# Designing a minibinder for an XRE family transcriptional regulator

The target is an XRE family transcriptional regulator, or possibly one domain of it: MEVKVRLVKLNKTQKWLIEEVKKLLPETYLDTSNLYKIMTGEIKSNKIEAAINEVLDINYTQNSENVNS

The starting binder: QSPRERRELKRAINEGIRVAEEVGREHPEEAQLANLFKKDLEDMREHPRVTMEMLLYFLLTNAIIAGAEGNIALGRRLMEFYKKKAAEAQ

In silico complex, binder last:
């Protein structure tokens, strides 16, 4: 739920998130199905979750500067 | 997942896309979020491992978030659509 709220506030799709995480973790498999499983807790991956948060934190800061500045 | 289930999933996704398009036309102030939702549905339609369960989760969570972000028409329409599909899946 939190990841989806952050995506809505950034005006970004789940597909965009997947592609950005793949840039950080190019050898790690991630697609729409695995993202769903991570978000529901069916699969636990600290590595992917950390990358998701890194992508969202970077873009939240950049979006705030663009929108407010 | 059987061929029948896959056809039903794609029909449900296409129906969801139409809901988003209708909301965006009827409520231009909500069109940005409606379009974001539509783009994710288009991606889900093309992924071979997406299931009806994943679609239902996607619908419910986006309905709740749309309402919470002030996109009331989108939230209501998505929740109605979610309930319809959830009932059909039982």
């Amino acid at each position: 739920m939190e990841v989806k709220v952050r995506l809505v506030k950034l005006n970004k799709t789940q597909k965009w998130l997947i592609e950005e995480v793949k840039k950080l973790l190019p050898e790690t498999y991630l697609d729409t199905s695995n993202l769903y499983k991570i978000m529901t807790g069916e699969i636990k991956s600290n590595k992917i979750e950390a990358a998701i948060n890194e992508v969202l934190d970077i873009n939240y800061t950049q979006n705030s500067e663009n929108v407010n500045s | 997942q059987s061929p029948r289930e896959r056809r039903e999933l794609k029909r449900a996704i296409n129906e969801g896309i139409r809901v988003a398009e209708e909301v965006g036309r009827e409520h231009p102030e909500e069109a940005q979020l409606a379009n974001l939702f539509k783009k994710d549905l288009e991606d889900m339609r093309e992924h071979p491992r997406v299931t009806m369960e994943m679609l239902l989760y996607f619908l419910l969570t986006n309905a709740i978030i749309a309402g919470a972000e002030g996109n009331i028409a989108l939230g209501r329409r998505l929740m109605e659509f979610y309930k319809k599909k959830a009932a059909e899946a039982q």

All structures and binding outcomes here come from computational prediction, not from measurement.

## Helix 2, helix 3 and the loop between them

Step 1 makes p.Gln32Glu, p.Asp40Ile, p.Thr61Ile and p.Glu69Arg in the starting binder, our first reference. The variant ranks lower and has no reliable pose. Isoleucine cannot keep the side-chain hydrogen bond from Asp40 to the backbone of target Gln14, and it adds bulk where Thr61 meets target Met1 and Lys4. Either could matter, but simultaneous substitutions cannot be judged separately.

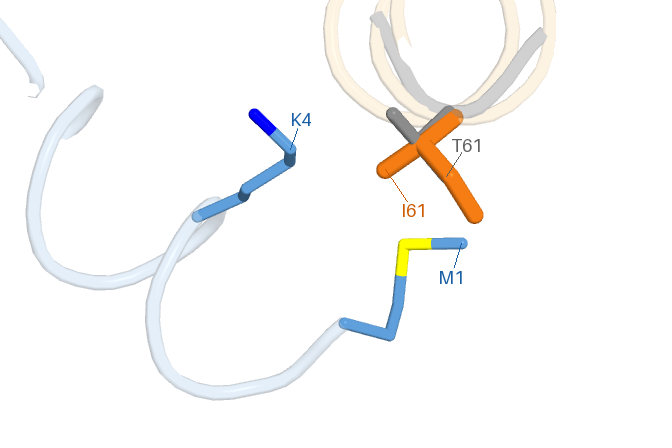
Binder p.Thr61Ile near target Met1 and Lys4, overlaid on the reference pose, with the old side chain gray, the new one orange and target residues blue. Each close-up shows one of several predicted models, with close polar atoms joined by dashes; the description keeps to bonds found in a majority of the models.

Step 2 tries p.His47Ser alone, and the binder is predicted to bind much more tightly. In the loop, histidine rests against target Asp31 and Thr32, whereas serine hydrogen-bonds to Thr32. Binder Asp40 also gains a salt bridge to target Lys4, and Leu36 reaches target Val8, although Phe58 leaves target Gln14. The smaller side chain probably lets the whole binder seat better. This variant becomes the reference.

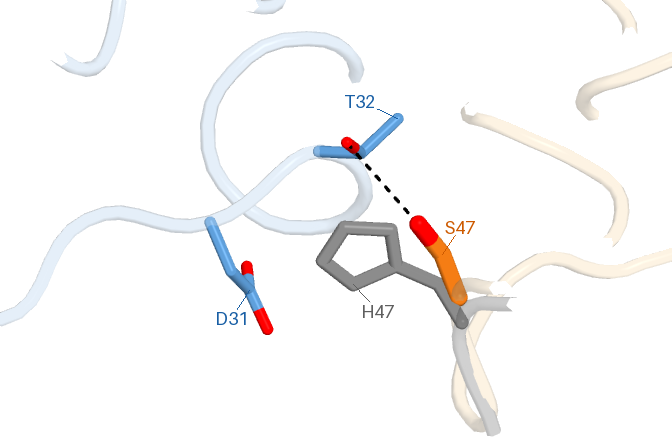
Binder p.His47Ser beside target Asp31 and Thr32.

Step 3 combines p.Arg49Gln, p.Phe58His, p.Ile65Asp and p.Glu69Arg. The predicted effect is strongly negative, with no dependable placement. In the reference, loop residue Arg49 pairs with target Asp31 and hydrogen-bonds to Tyr29; glutamine lacks the charge for that pairing. On helix 3, aspartate puts a charge where Ile65 covers target Met1, Lys4, Val5 and Val8, a largely nonpolar patch, while Arg69 would face the like charge of target Lys9.

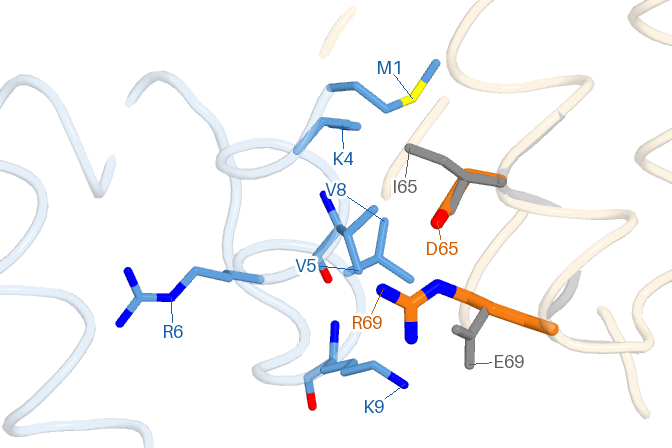
Binder p.Ile65Asp and p.Glu69Arg, overlaid on the reference pose, near target Met1, Val5, Val8 and Lys9.

Step 4, with p.Asp43Asn, p.Arg49Ile, p.Asn62Asp and p.Ile65Val, comes out far behind in the prediction, and its position is uncertain. Isoleucine cannot supply the polar contacts of Arg49, and valine offers less surface to the patch under Ile65. The hydrogen bonds from Asp43 to target Thr32 and from Asn62 to target Lys4 may also change.

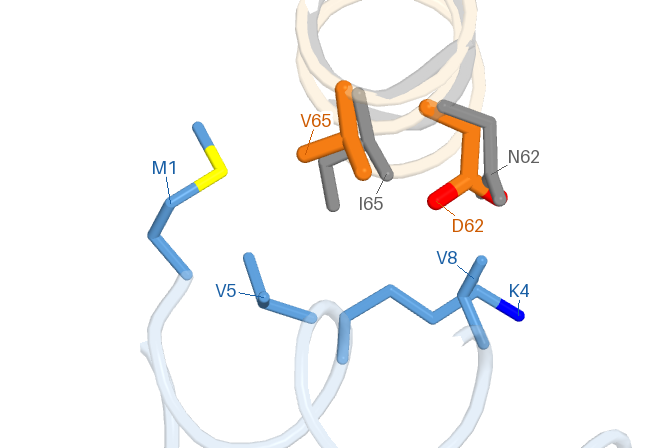
Binder p.Ile65Val and p.Asn62Asp, overlaid on the reference pose, near target Met1, Lys4, Val5 and Val8.

Step 5 introduces p.Gln32Leu, p.Arg49Leu, p.Met54Ile and p.Phe58Ile. It ranks much lower and yields no trustworthy complex. Leucine cannot bridge to target Asp31. Branched isoleucines may also fit poorly where flexible Met54 lies across target Ser33, Tyr36 and Lys37 and where Phe58 meets Tyr36.

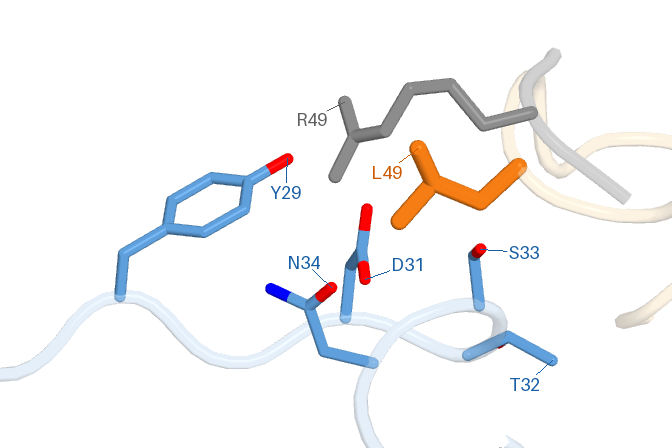
Binder p.Arg49Leu, overlaid on the reference pose, near target Tyr29, Asp31 and Ser33.

Step 6 pairs p.Leu36Val with p.Arg49Ile and is far inferior by the score, again without a reliable pose. Leu36 on helix 2 spans target Val8, Asn11, Lys12 and Thr13, which the shorter valine may not manage. Repeated losses point to Arg49, although it has not been replaced on its own.

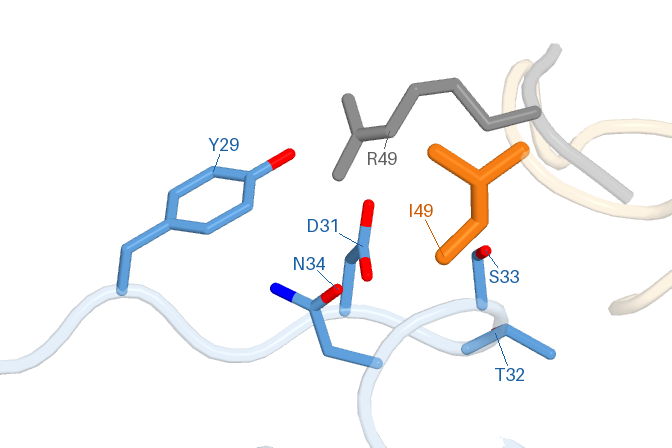
Binder p.Arg49Ile, overlaid on the reference pose, near target Tyr29, Asp31 and Ser33.

## Around target Tyr36 and Val8

Step 7 makes p.Glu53Arg and p.Phe58Leu on helix 3, and the design comes out ahead in the prediction. Glu53 has no lasting partner, but arginine forms a salt bridge with target Glu42. Leucine keeps the contact with target Tyr36, and binder Tyr57 now reaches target Met39. Turning a like charge into an opposite one is a plausible explanation, though leucine may contribute. Both substitutions join the reference.

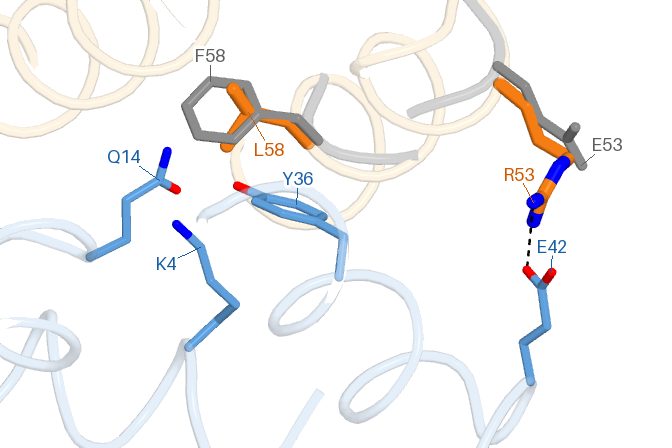
Binder p.Phe58Leu and p.Glu53Arg with target Lys4, Gln14, Tyr36 and Glu42.

Step 8 brings p.Leu33Phe and p.Pro48Glu, giving a binder predicted to bind more weakly. Phenylalanine touches target Val8 as leucine does, while glutamate loses the faint contact of Pro48 with target Ser33. Farther away, binder Asp43 and the backbone of Asp40 lose hydrogen bonds to target Gln14. The bulkier ring or a looser loop may shift helix 2.

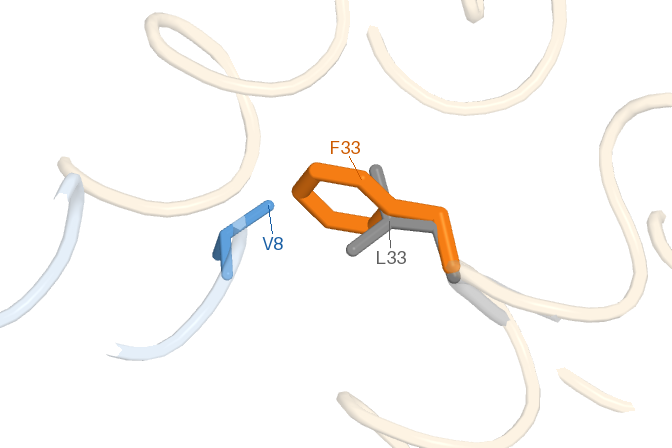
Binder p.Leu33Phe beside target Val8.

Step 9 tests p.Asp40Tyr, p.Tyr57Phe, p.Asn62Phe and p.Glu69Asp. The variant ranks far lower and cannot be placed with confidence. Tyrosine lacks the charge with which Asp40 holds target Lys4, and Phe57 lacks the hydroxyl that bonds to the backbone of target Met1. Position 62 also acquires a large ring near target Lys4.

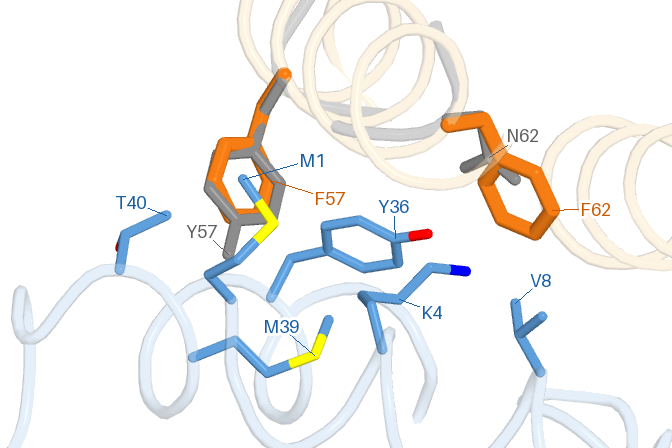
Binder p.Tyr57Phe and p.Asn62Phe, overlaid on the reference pose, near target Met1, Lys4, Tyr36 and Met39.

## The binder's periphery and the face toward target Thr13

Step 10 applies p.Ala20Leu on helix 1 and p.Glu30Tyr on helix 2, leaving the ranking essentially unchanged. Neither position holds a steady target contact before or after, which probably explains the indifference. Binder Glu69 picks up a contact with target Val8, but the reference stays as it is.

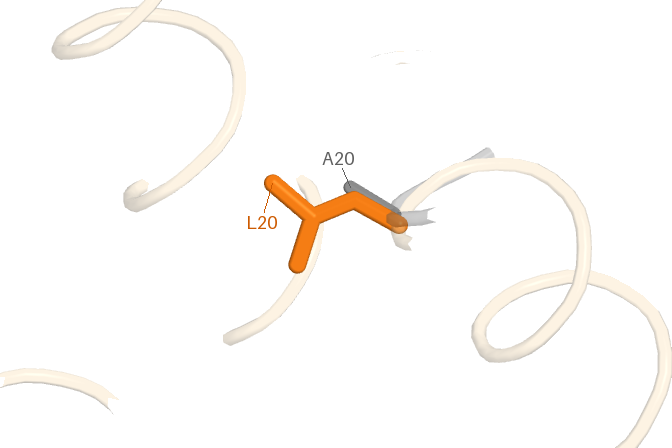
Binder p.Ala20Leu, with no target residue near enough to show.

With p.Asp43Ser, p.Pro48Gln, p.Met54Leu and p.Ile65Met, step 11 has a strongly negative predicted effect and no dependable pose. Serine may be too short to hydrogen-bond to target Gln14 and Thr32 as Asp43 does. Positions 54 and 65 stay hydrophobic but change shape, and the loop loses its rigid proline. Any of these could contribute.

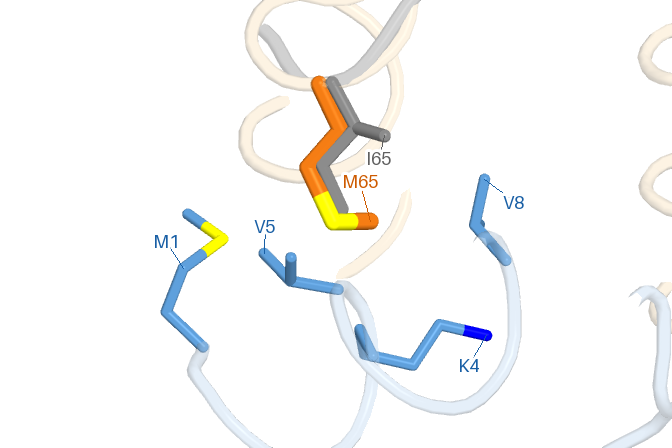
Binder p.Ile65Met, overlaid on the reference pose, near target Met1, Lys4, Val5 and Val8.

Step 12 isolates p.Lys39Ser on helix 2, and the result is inferior by the score. The long lysine side chain lies against target Thr13, which serine only grazes. The same hydrogen bonds to target Gln14 vanish as in step 8, suggesting that this packing steadies the neighboring polar contacts.

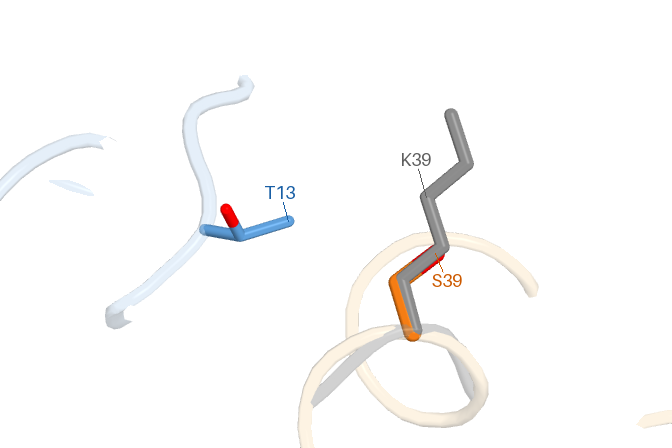
Binder p.Lys39Ser beside target Thr13.

## Contacts with the target's N-terminal region

Step 13 makes p.Arg53Pro, p.Leu55Phe, p.Thr61Val and p.Glu69Ile, all on helix 3. It falls far behind in the prediction, with no reliable placement. Proline cannot form the salt bridge to target Glu42 and tends to distort helices. Valine removes a hydroxyl beside target Met1, and isoleucine cannot pair with target Lys9.

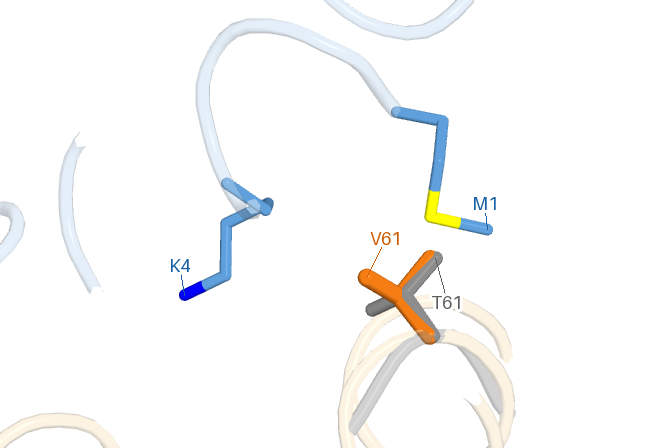
Binder p.Thr61Val, overlaid on the reference pose, near target Met1 and Lys4.

Step 14 combines p.Leu33Met, p.Leu36Asn, p.Asp40Glu and p.Thr61Gly. This binder is predicted to bind much more weakly, and its pose is uncertain. Asparagine makes the broad Leu36 contact polar, and glycine leaves no side chain against target Met1. Glutamate keeps the charge of Asp40, but its extra length may misalign the bonds to target Lys4 and Gln14.

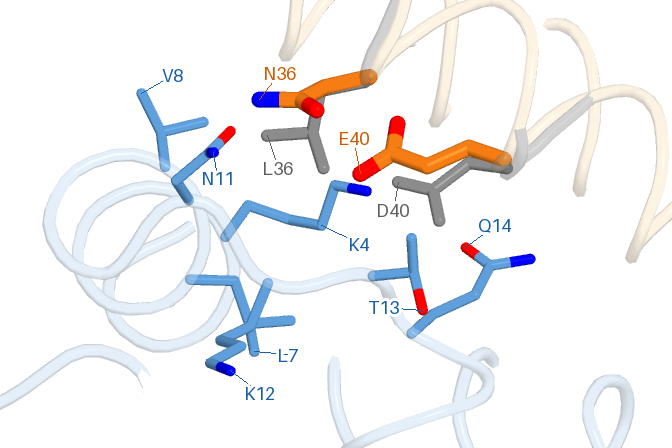
Binder p.Asp40Glu and p.Leu36Asn, overlaid on the reference pose, near target Lys4, Val8, Thr13 and Gln14.

Step 15 tries p.Glu69Thr alone, and the predicted effect is about neutral. The salt bridge to target Lys9 disappears with no replacement, as does a backbone hydrogen bond from binder Arg49 to target Ser33. The bridge thus seems dispensable, perhaps because water competes for exposed charges, and its loss is unlikely to explain the earlier setbacks. The reference keeps Glu69.

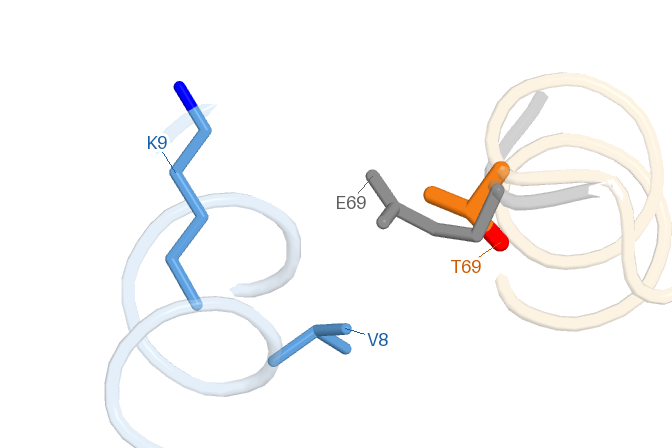
Binder p.Glu69Thr near target Val8 and Lys9.

## The loop and the start of helix 2

Step 16 introduces p.Asp43Ser, p.Ser47Ala, p.Arg49Lys and p.Arg53Lys, and ranks lower. Ser43 loses the hydrogen bonds to target Gln14 and Thr32, and Ala47 touches Thr32 without bonding to it. Lys49 gives up target Tyr29 and Asp31 and only brushes Ser33, while Lys53 has no steady partner. Positive charge alone does not preserve these contacts, which probably need the reach and forked tip of arginine.

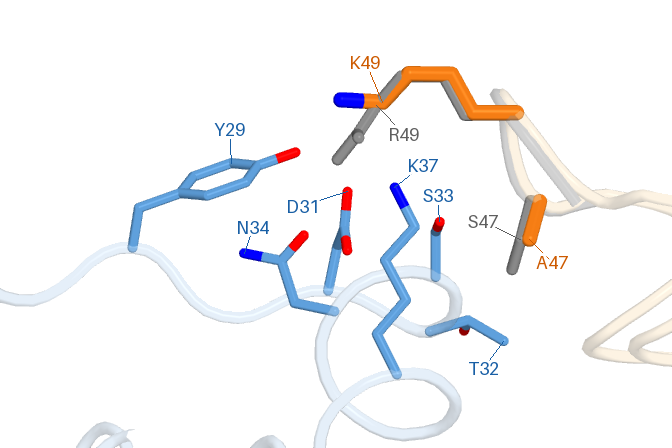
Binder p.Arg49Lys and p.Ser47Ala near target Tyr29, Asp31, Thr32 and Ser33.

Step 17 makes p.Gln32Glu, p.Leu33His, p.Glu69Thr and p.Lys83Met, and the variant is superior by the score. Glu32 adds a hydrogen bond to its existing contact with target Asn11, and His33 stays against target Val8. Neither Thr69 nor Met83, on helix 4, steadily touches the target. Binder Thr61 regains target Lys4, while Leu58 leaves target Tyr36. The new hydrogen bond is a plausible source of the gain, though Glu32 is not tested alone and also appears in the losing step 1. All four substitutions are kept.

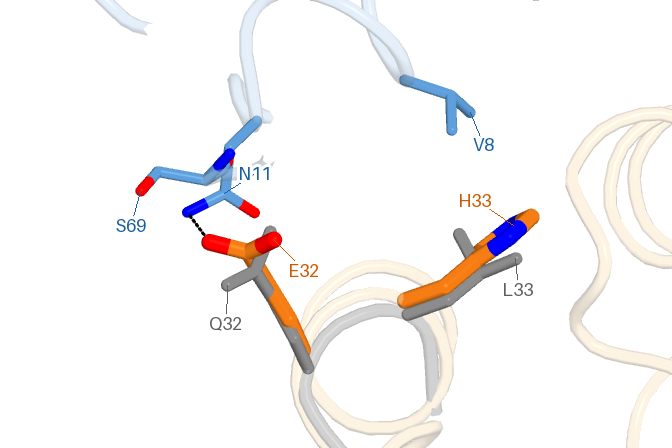
Binder p.Gln32Glu and p.Leu33His near target Val8, Asn11 and Ser69.

## What the predictions favor

The best design overall carries the substitutions of steps 2, 7 and 17. It ranks far above the start, and its interface is predicted with confidence.

The final binder: QSPRERRELKRAINEGIRVAEEVGREHPEEAEHANLFKKDLEDMRESPRVTMRMLLYLLLTNAIIAGATGNIALGRRLMEFYMKKAAEAQ

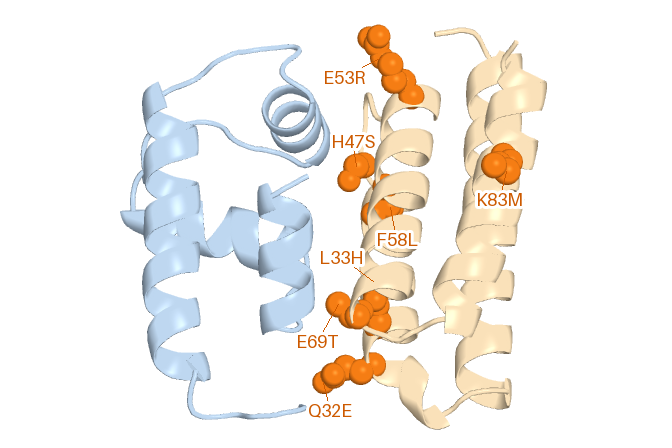
The final complex, with the target pale blue, the binder pale orange and side chains that differ from the start as orange spheres.

On helix 2, the predictions favor acids placed for polar partners: Asp40 at target Lys4 and Gln14, Asp43 at Gln14 and Thr32, and probably Glu32 at Asn11. Between them, Leu36 supplies a broad nonpolar contact and Lys39 a long side chain against target Thr13. In the loop, they favor a small hydrogen-bonding residue at 47 for target Thr32, and arginine at 49 for target Tyr29 and Asp31.

On helix 3, they favor mostly nonpolar packing, with Met54 and Tyr57 around target Tyr36, and Thr61 and Ile65 on the patch around target Met1. Arg53 opposite target Glu42 accompanies a gain, although that bridge is not among the final design's contacts. Positions 20 and 30 appear tolerant, and position 69 does not need its charge.

The clearest things to avoid are histidine at 47 and shortening Lys39 to serine, each shown by a single substitution. Every variant that replaces Leu36, Asp40, Asp43, Arg49, Met54, Tyr57, Thr61 or Ile65 also ranks lower. Those substitutions always come with others, so the predictions favor keeping these residues without establishing what each is worth.